Engineer: The target is the gamma subunit of sarcosine oxidase from Hyphomicrobiales, possibly just one domain of it, and the design is a 65-residue minibinder.

Target sequence: MAEELVATRAFPLAGAYGGSGLARLVVAGDATRLALRAGEEALGALSGALEIDLPRAPLSATMKDARYAFWLGPDEWLVINEYGDDLMSRVEGIDAPFSAVDVSHRNVAVMVDGPGAAAAINAACPQDLRLASFPVGKVVRTVLGKAEIVLFRKEENTFRVECWRSFAPYVFGLLDQGAKDTAY

Starting design: RSELEDLFEEFKEYYQDTLERYKERVRDRKFFDDDADETEEMIKQFKRLYENYLKRFEAWIKENQ

In silico complex, binder last:
Amino acid sequence: MAEELVATRAFPLAGAYGGSGLARLVVAGDATRLALRAGEEALGALSGALEIDLPRAPLSATMKDARYAFWLGPDEWLVINEYGDDLMSRVEGIDAPFSAVDVSHRNVAVMVDGPGAAAAINAACPQDLRLASFPVGKVVRTVLGKAEIVLFRKEENTFRVECWRSFAPYVFGLLDQGAKDTAY
Amino acid sequence: RSELEDLFEEFKEYYQDTLERYKERVRDRKFFDDDADETEEMIKQFKRLYENYLKRFEAWIKENQ
Repeated sequence: MAEELVATRAFPLAGAYGGSGLARLVVAGDATRLALRAGEEALGALSGALEIDLPRAPLSATMKDARYAFWLGPDEWLVINEYGDDLMSRVEGIDAPFSAVDVSHRNVAVMVDGPGAAAAINAACPQDLRLASFPVGKVVRTVLGKAEIVLFRKEENTFRVECWRSFAPYVFGLLDQGAKDTAY
Repeated sequence: RSELEDLFEEFKEYYQDTLERYKERVRDRKFFDDDADETEEMIKQFKRLYENYLKRFEAWIKENQ
């Protein structure tokens, strides 16, 4: 790939490409995203309305088609729908206490893919990303450099890095540097 | 002791183990001594994230007892 020779200085947008042959970076396309705070009494109704089980095990994720539900704390989930269909309207009218915030446009994601993906992320991330410690399906809120991220292992060599849009150039730059360093 | 308290303790152990393994990685690297200030700042950011998690988790347990 020769995209590094045509360096893009702009903010990462959907389809932006970077990294190295061992750790490829792609800014993920648009998605609907819902940040949830809920107690036990609301989880069944929310899971039904969103058509995906909200995981109850710590640091776990549920995947169904193009939907993801990440456990981010004892009362906190992030639901992502890559089809982009509205999620907020699905949960309106549920008669149980919860809160939902549409964060579709506040967040972006960078996909990191390749046999060097874990090493590229670890250049600036404290998590132990060996498969035994960070298996497929695990998700954590952690840091990349000075930025807070949500880190999810989708497949053995594929990670999703969620961050606030305002941090996206910083996060992408760190991942890009890590990917290029790994290629050495 | 509830299932929530057990999950909280497992969560605490996971973050503590993560931090300790990271400090070992930093110590074992031959090439990174000239980046010591940035490394300590990253450790500080991770500790801050962890402390915020602990506070939210503890508050949530108290509200749901």

How does it sit?

Analyst: All structures and binding effects here are computed, not measured. Two binder helices lie against the target. On the first, L7, F11 and Y14 cover a patch formed by the target's P58, L59, W71 and V140, while T18, Y22 and R25 meet the target loop around P126. On the second, M42 and F46 rest on the target's A124, G145, P126 and V143. The binder's L49 and Y53 lie along the strand carrying R141, its R56 pairs with target E76, and its F57 and W60 cover target P74.

Engineer: Taking that as the parent, what does L7I+E41R+L49M+R56E do?

Analyst: Predicted affinity falls sharply, and the candidate has no reliable pose. In the parent, binder R56 forms a salt bridge with target E76, and binder E41 lies against target K146. Both charge reversals could create repulsion, but L7 and L49 also change shape at the interface, so no single substitution can be blamed.

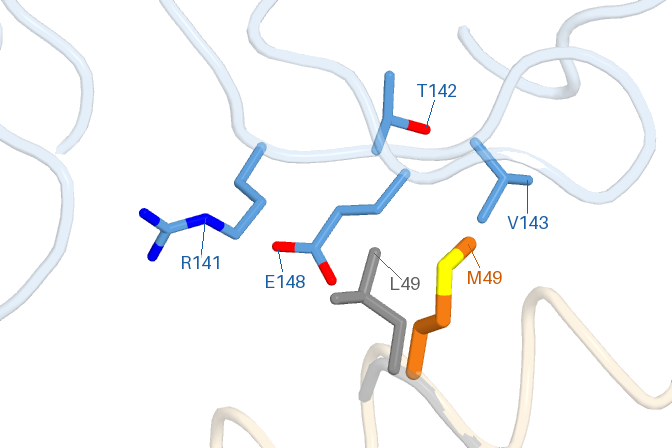
L49M is laid onto the parent's pose beside target R141, T142, V143 and E148, with the old side chain gray, the new one orange and the target's residues blue. Only one of the repeated predictions is pictured each time, with dashes for its possible hydrogen bonds; the text counts only contacts that most of the models share.

Engineer: What about Q45E alone?

Analyst: The predicted effect is strongly negative. Binder Q45, on the second helix, rests against target K146, and with glutamate there the binder cannot be placed with confidence. An acid beside a lysine looks attractive on paper, so the contacts don't explain this loss.

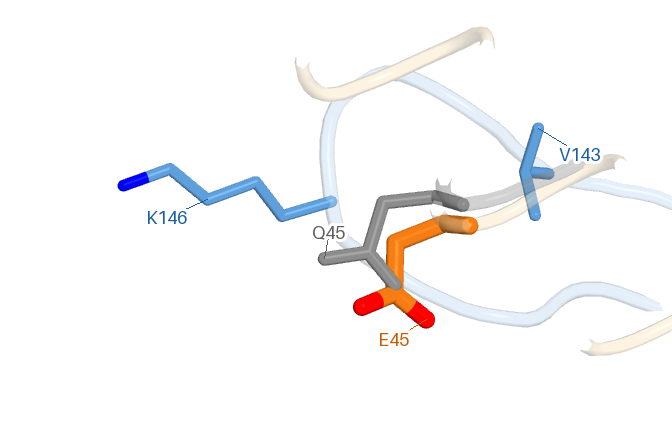
Q45E is shown with target V143 and K146.

Engineer: How does E10I fare?

Analyst: Predicted binding is reduced. Binder E10, on the first helix, has no lasting contact with the target, whereas isoleucine reaches target P58. Meanwhile, binder Y53 loses its hydrogen bond to the backbone of target L72. Gaining a nonpolar contact does not by itself make a better design.

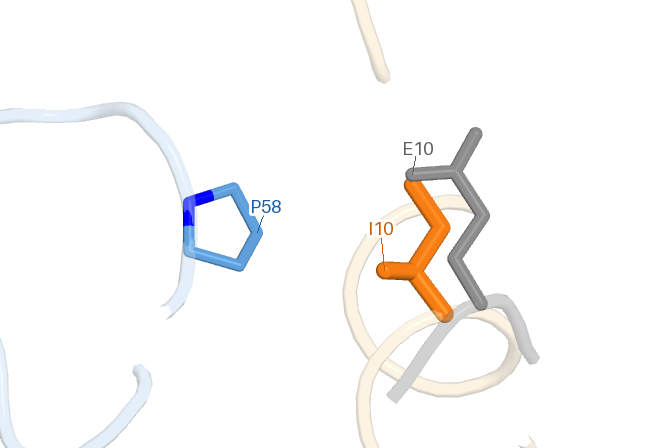
E10I is shown with target P58.

Engineer: And F11T+R25E+E41K+F57L?

Analyst: Predicted affinity drops steeply, with no dependable pose. The candidate removes the binder rings that cover target L59, W71 and P74. It also replaces R25, which hydrogen-bonds to the backbone of target C125 and P126, with an acid that cannot donate such bonds, and puts a lysine beside target K146. Any of these could contribute.

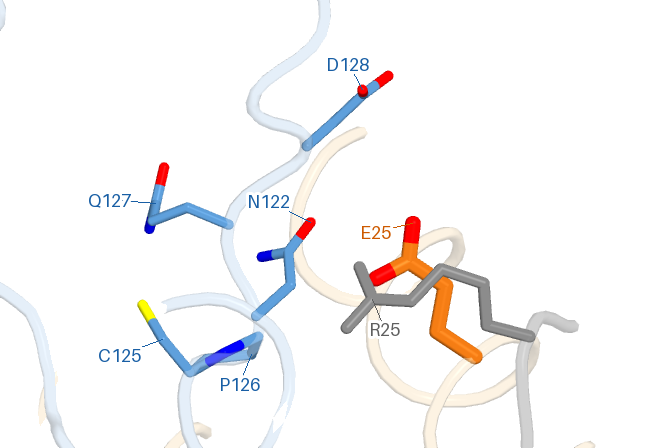
R25E is laid onto the parent's pose near target N122, C125, P126, Q127 and D128.

Engineer: What happens with Q45N?

Analyst: Predicted binding is essentially unchanged, and the parent stays. The shorter amide gives up contact with target K146 and hydrogen-bonds to the backbone of target G145 instead, which looks like an even trade. Together with Q45E, this suggests that the position accepts a neutral amide more readily than an acid.

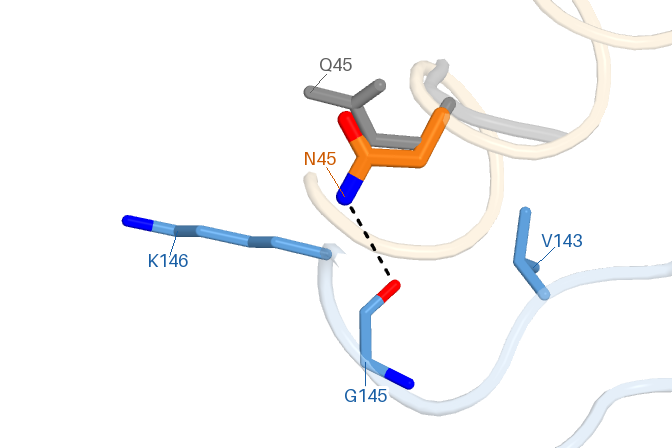
Q45N is shown with target V143, G145 and K146.

Engineer: What does Y14H+T18A+D33G+F46L give?

Analyst: A large negative predicted effect, and no trustworthy placement. In the parent, Y14 lies on target L59, K138 and V140 and hydrogen-bonds to Q127 and K138, while binder T18 and F46 flank target P126. All of them shrink, and glycine may loosen the binder's loop at position 33, which has no stable target contact. Their effects can't be separated here.

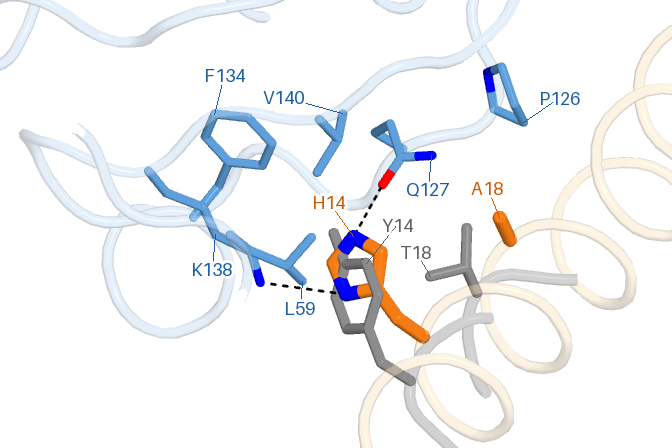
Y14H and T18A are shown with target L59, P126, Q127, K138 and V140.

Engineer: What about L4K?

Analyst: Predicted affinity rises, and this candidate becomes the parent. Neither leucine nor lysine at this early position in the first helix holds a contact with the target, so the interface offers no explanation. Lysine may simply suit an exposed spot in an acid-rich stretch of the binder.

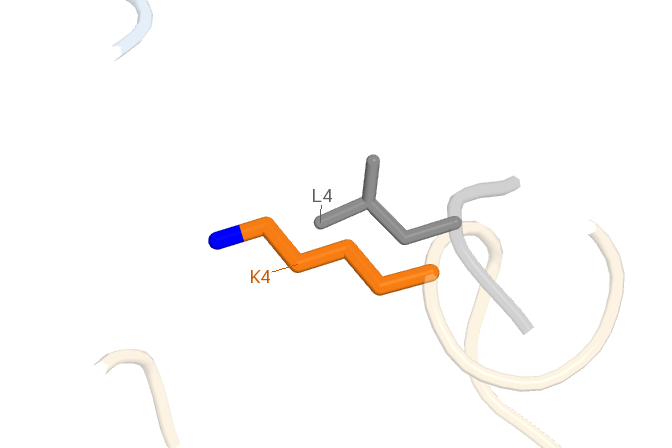
L4K is shown with no target residue close enough to be drawn.

Engineer: With K4 carried forward, how does Y22H+Q45W+L49A+F57I do?

Analyst: Predicted binding is greatly reduced, and the pose becomes uncertain. Binder Y22 and F57 each rest on a target proline, P126 and P74 respectively, and L49 lies over target R141, T142 and E148. Smaller side chains may leave gaps there, while tryptophan may crowd target K146, but none is tested separately.

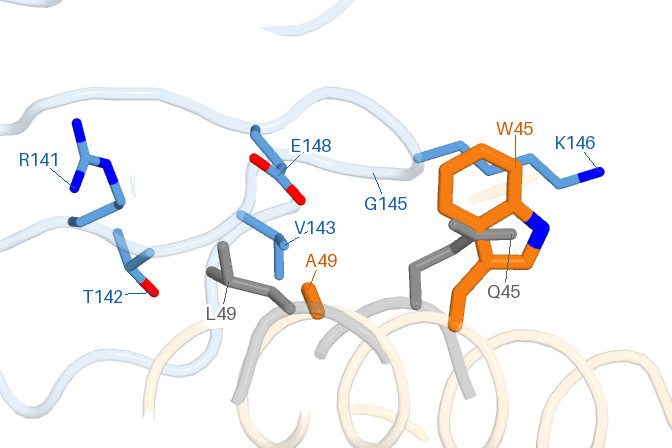
L49A and Q45W are shown with target R141, T142, V143, G145, K146 and E148.

Engineer: And R56Y?

Analyst: The predicted effect is heavily negative, with no convincing pose left. Binder R56 sits near the target's R37 and R141, so removing its charge might seem helpful. But it also forms the salt bridge to target E76, which tyrosine cannot make. That attraction probably outweighs the nearby repulsion.

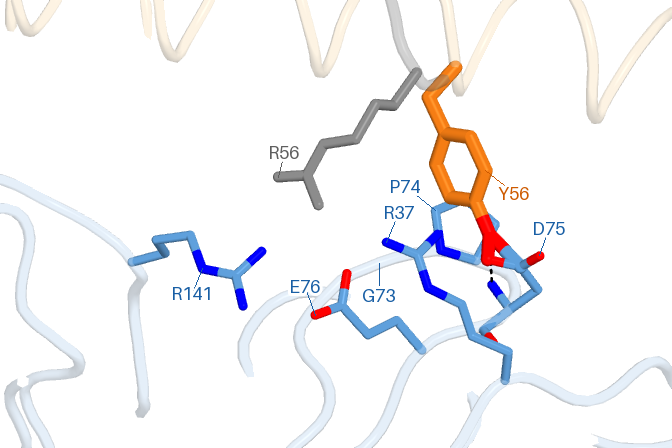
R56Y is shown with target R37, P74, D75, E76 and R141.

Engineer: What comes of Y15S+L49R+Y53M+F57Y?

Analyst: Predicted affinity falls a long way, and the binder has no well-defined position. In the parent, Y15 and Y53 hydrogen-bond to the backbone of target R141 and L72 respectively. Serine is much shorter, and methionine has no hydroxyl. Arginine at 49 also brings positive charge toward target R141, and the ring over target P74 gains a hydroxyl. The cause could be any mix of these.

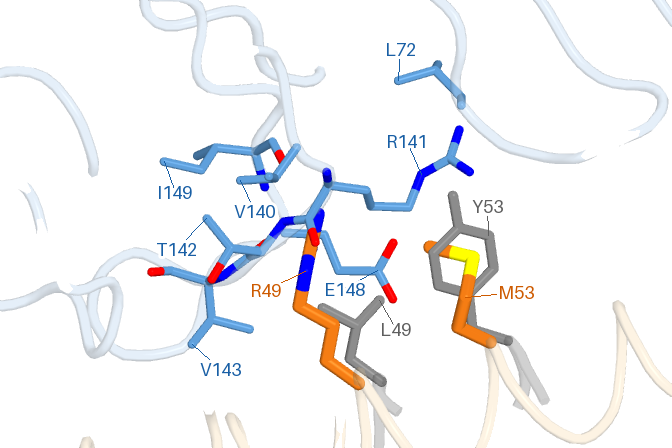
L49R and Y53M are laid onto the parent's pose near target L72, R141, T142, V143 and E148.

Engineer: What about Y53R by itself?

Analyst: Predicted binding is sharply reduced. The binder's tyrosine lies against target L72 and R141 and hydrogen-bonds to the L72 backbone, whereas arginine yields no credible pose. A neutral ring probably suits the neighbouring R141 better than another positive charge does.

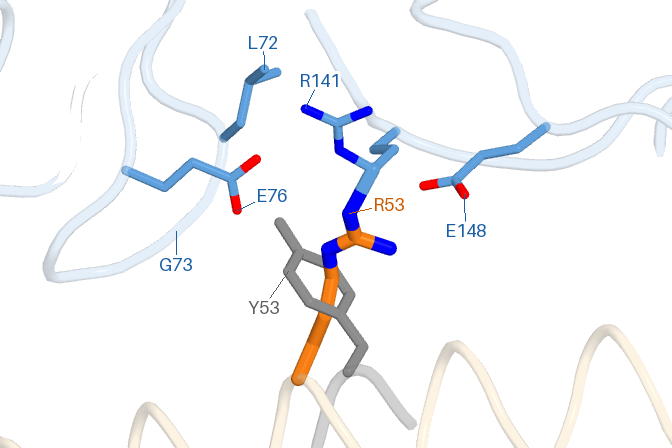
Y53R is shown with target L72, G73, E76, R141 and E148.

Engineer: How does L7N+E10I+Y14H+M42I fare?

Analyst: The predicted effect is strongly positive, and this candidate becomes the parent. Binder N7 keeps the contact with target P58 and adds W71, while I10 also reaches P58. H14 stays on target L59 and V140 without the tyrosine's hydrogen bonds. On the second helix, I42 keeps target A124 and trades G145 for P126. Elsewhere, binder F8 meets target P74, and binder E3 forms a salt bridge with the target's R56, though it also nears the target's acidic E40.

No one substitution gets the credit. E10I is unfavourable alone in the starting design, so its effect may depend on its neighbours. Binder Y53 again loses its bond to target L72, which suggests that bond is dispensable.

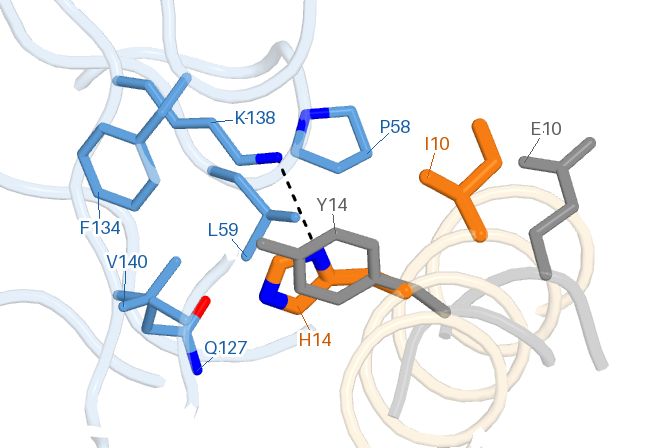
Y14H and E10I are shown with target P58, L59, Q127, K138 and V140.

Engineer: On that parent, what does F11H+L49M+F57Y+I61T do?

Analyst: Predicted affinity falls markedly, and the binder shifts. H11 still touches target W71, and M49 stays on target T142 and E148, exchanging V143 for R141. The clearest loss is at binder position 57, where phenylalanine covers target G73 through E76 and tyrosine holds no lasting contact. T61 also loses the isoleucine's faint touch on target P74. Weaker coverage of that turn is a plausible cause, though it isn't isolated.

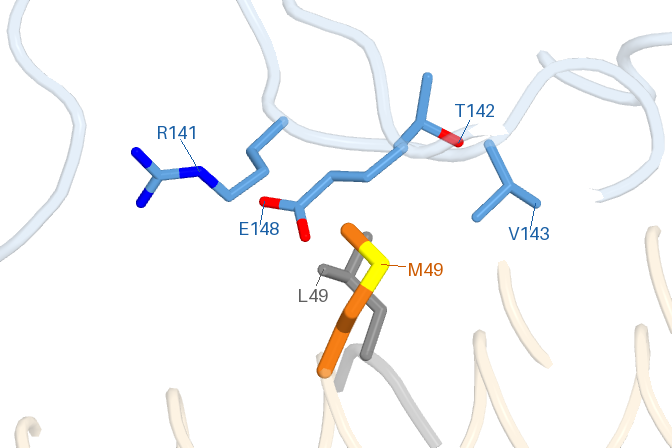
L49M is shown with target R141, T142, V143 and E148.

Engineer: And T18A alone?

Analyst: Predicted binding is much reduced. Binder T18 sits against target Q127, whereas alanine only grazes P126 and Q127. The pose moves, separating binder E3 from the target's R56, F8 from target P74 and R21 from target S133. Binder Y53 regains its bond to target L72, but that doesn't compensate. Threonine's modest bulk probably helps seat the first helix.

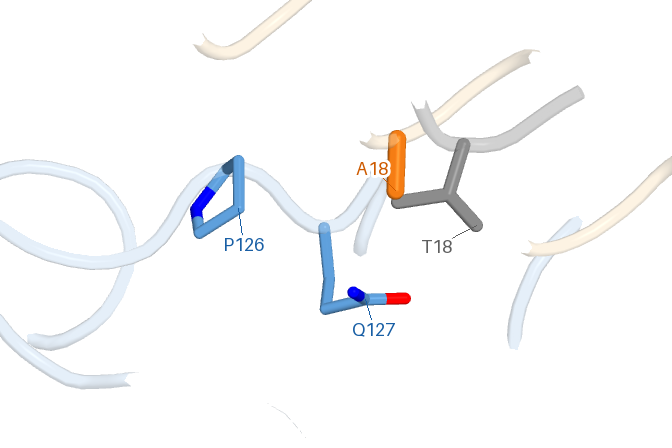
T18A is shown with target P126 and Q127.

Engineer: What does R56Y do in this parent?

Analyst: The predicted effect is again strongly negative. Here the binder's arginine forms salt bridges with target D75 and E76. Tyrosine hydrogen-bonds to target R37 and D75, but the binder moves, and its E3 salt bridge and F8 contact disappear. Neutral hydrogen bonds seem a poor replacement for charge pairing at this acidic turn.

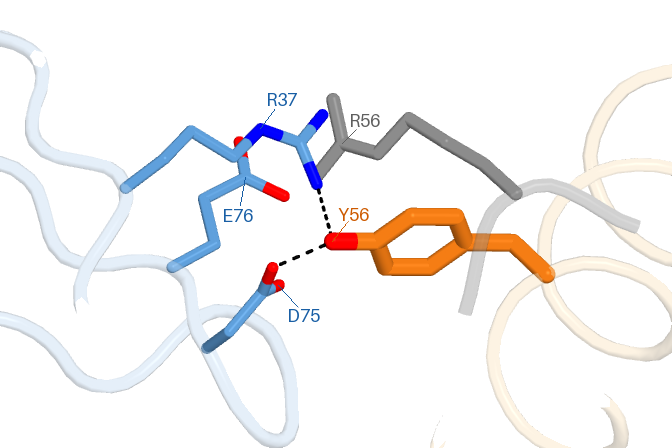
R56Y is shown with target R37, D75 and E76.

Engineer: What about F46L?

Analyst: Predicted affinity drops substantially. Binder F46 spans target P126 and V143, while leucine reaches only V143. The binder resettles, again losing the E3 salt bridge and the F8 contact. Being hydrophobic is apparently not enough here, and the ring's reach is probably what bridges the two target residues.

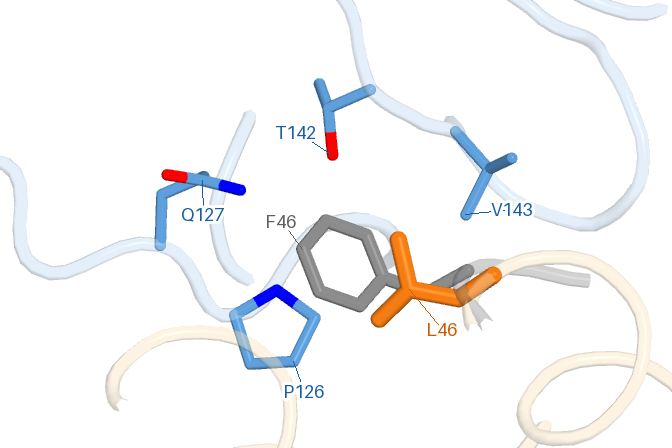
F46L is shown with target P126, Q127, T142 and V143.

Engineer: Which design comes out best overall?

Analyst: The one carrying L4K+L7N+E10I+Y14H+M42I. Its predicted binding is greatly improved over the start, and its modelled interface is confident.

Final design: RSEKEDNFEIFKEHYQDTLERYKERVRDRKFFDDDADETEEIIKQFKRLYENYLKRFEAWIKENQ

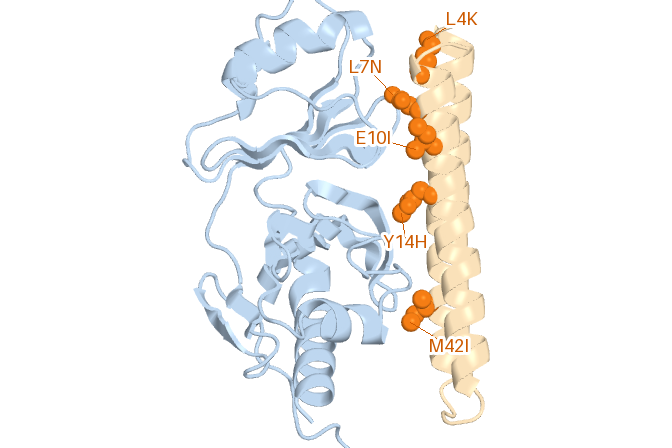
The final complex shows the target in pale blue, the binder in pale orange and the side chains that differ from the start as orange spheres.

Engineer: So what does this target want from a binder?

Analyst: Judging by single substitutions, the predictions favor phenylalanine at binder position 46, across target P126 and V143, and threonine at 18, against target Q127. They favor tyrosine at 53, which in the final design hydrogen-bonds to target R141 and E148, and arginine at 56, facing target D75 and E76. Position 45 takes a neutral amide, and lysine is preferred to leucine at 4, away from the interface.

The binder's N7, I10, H14 and I42 are favored as a set. Its F11, Y22, L49, F57 and W60 provide nonpolar coverage, and its R21 and R25 add polar contacts around the target's P126 loop, though none of these is tested alone. The predictions argue against shrinking 18 or 46, putting an acid at 45 or an arginine at 53, and giving up the positive charge at 56.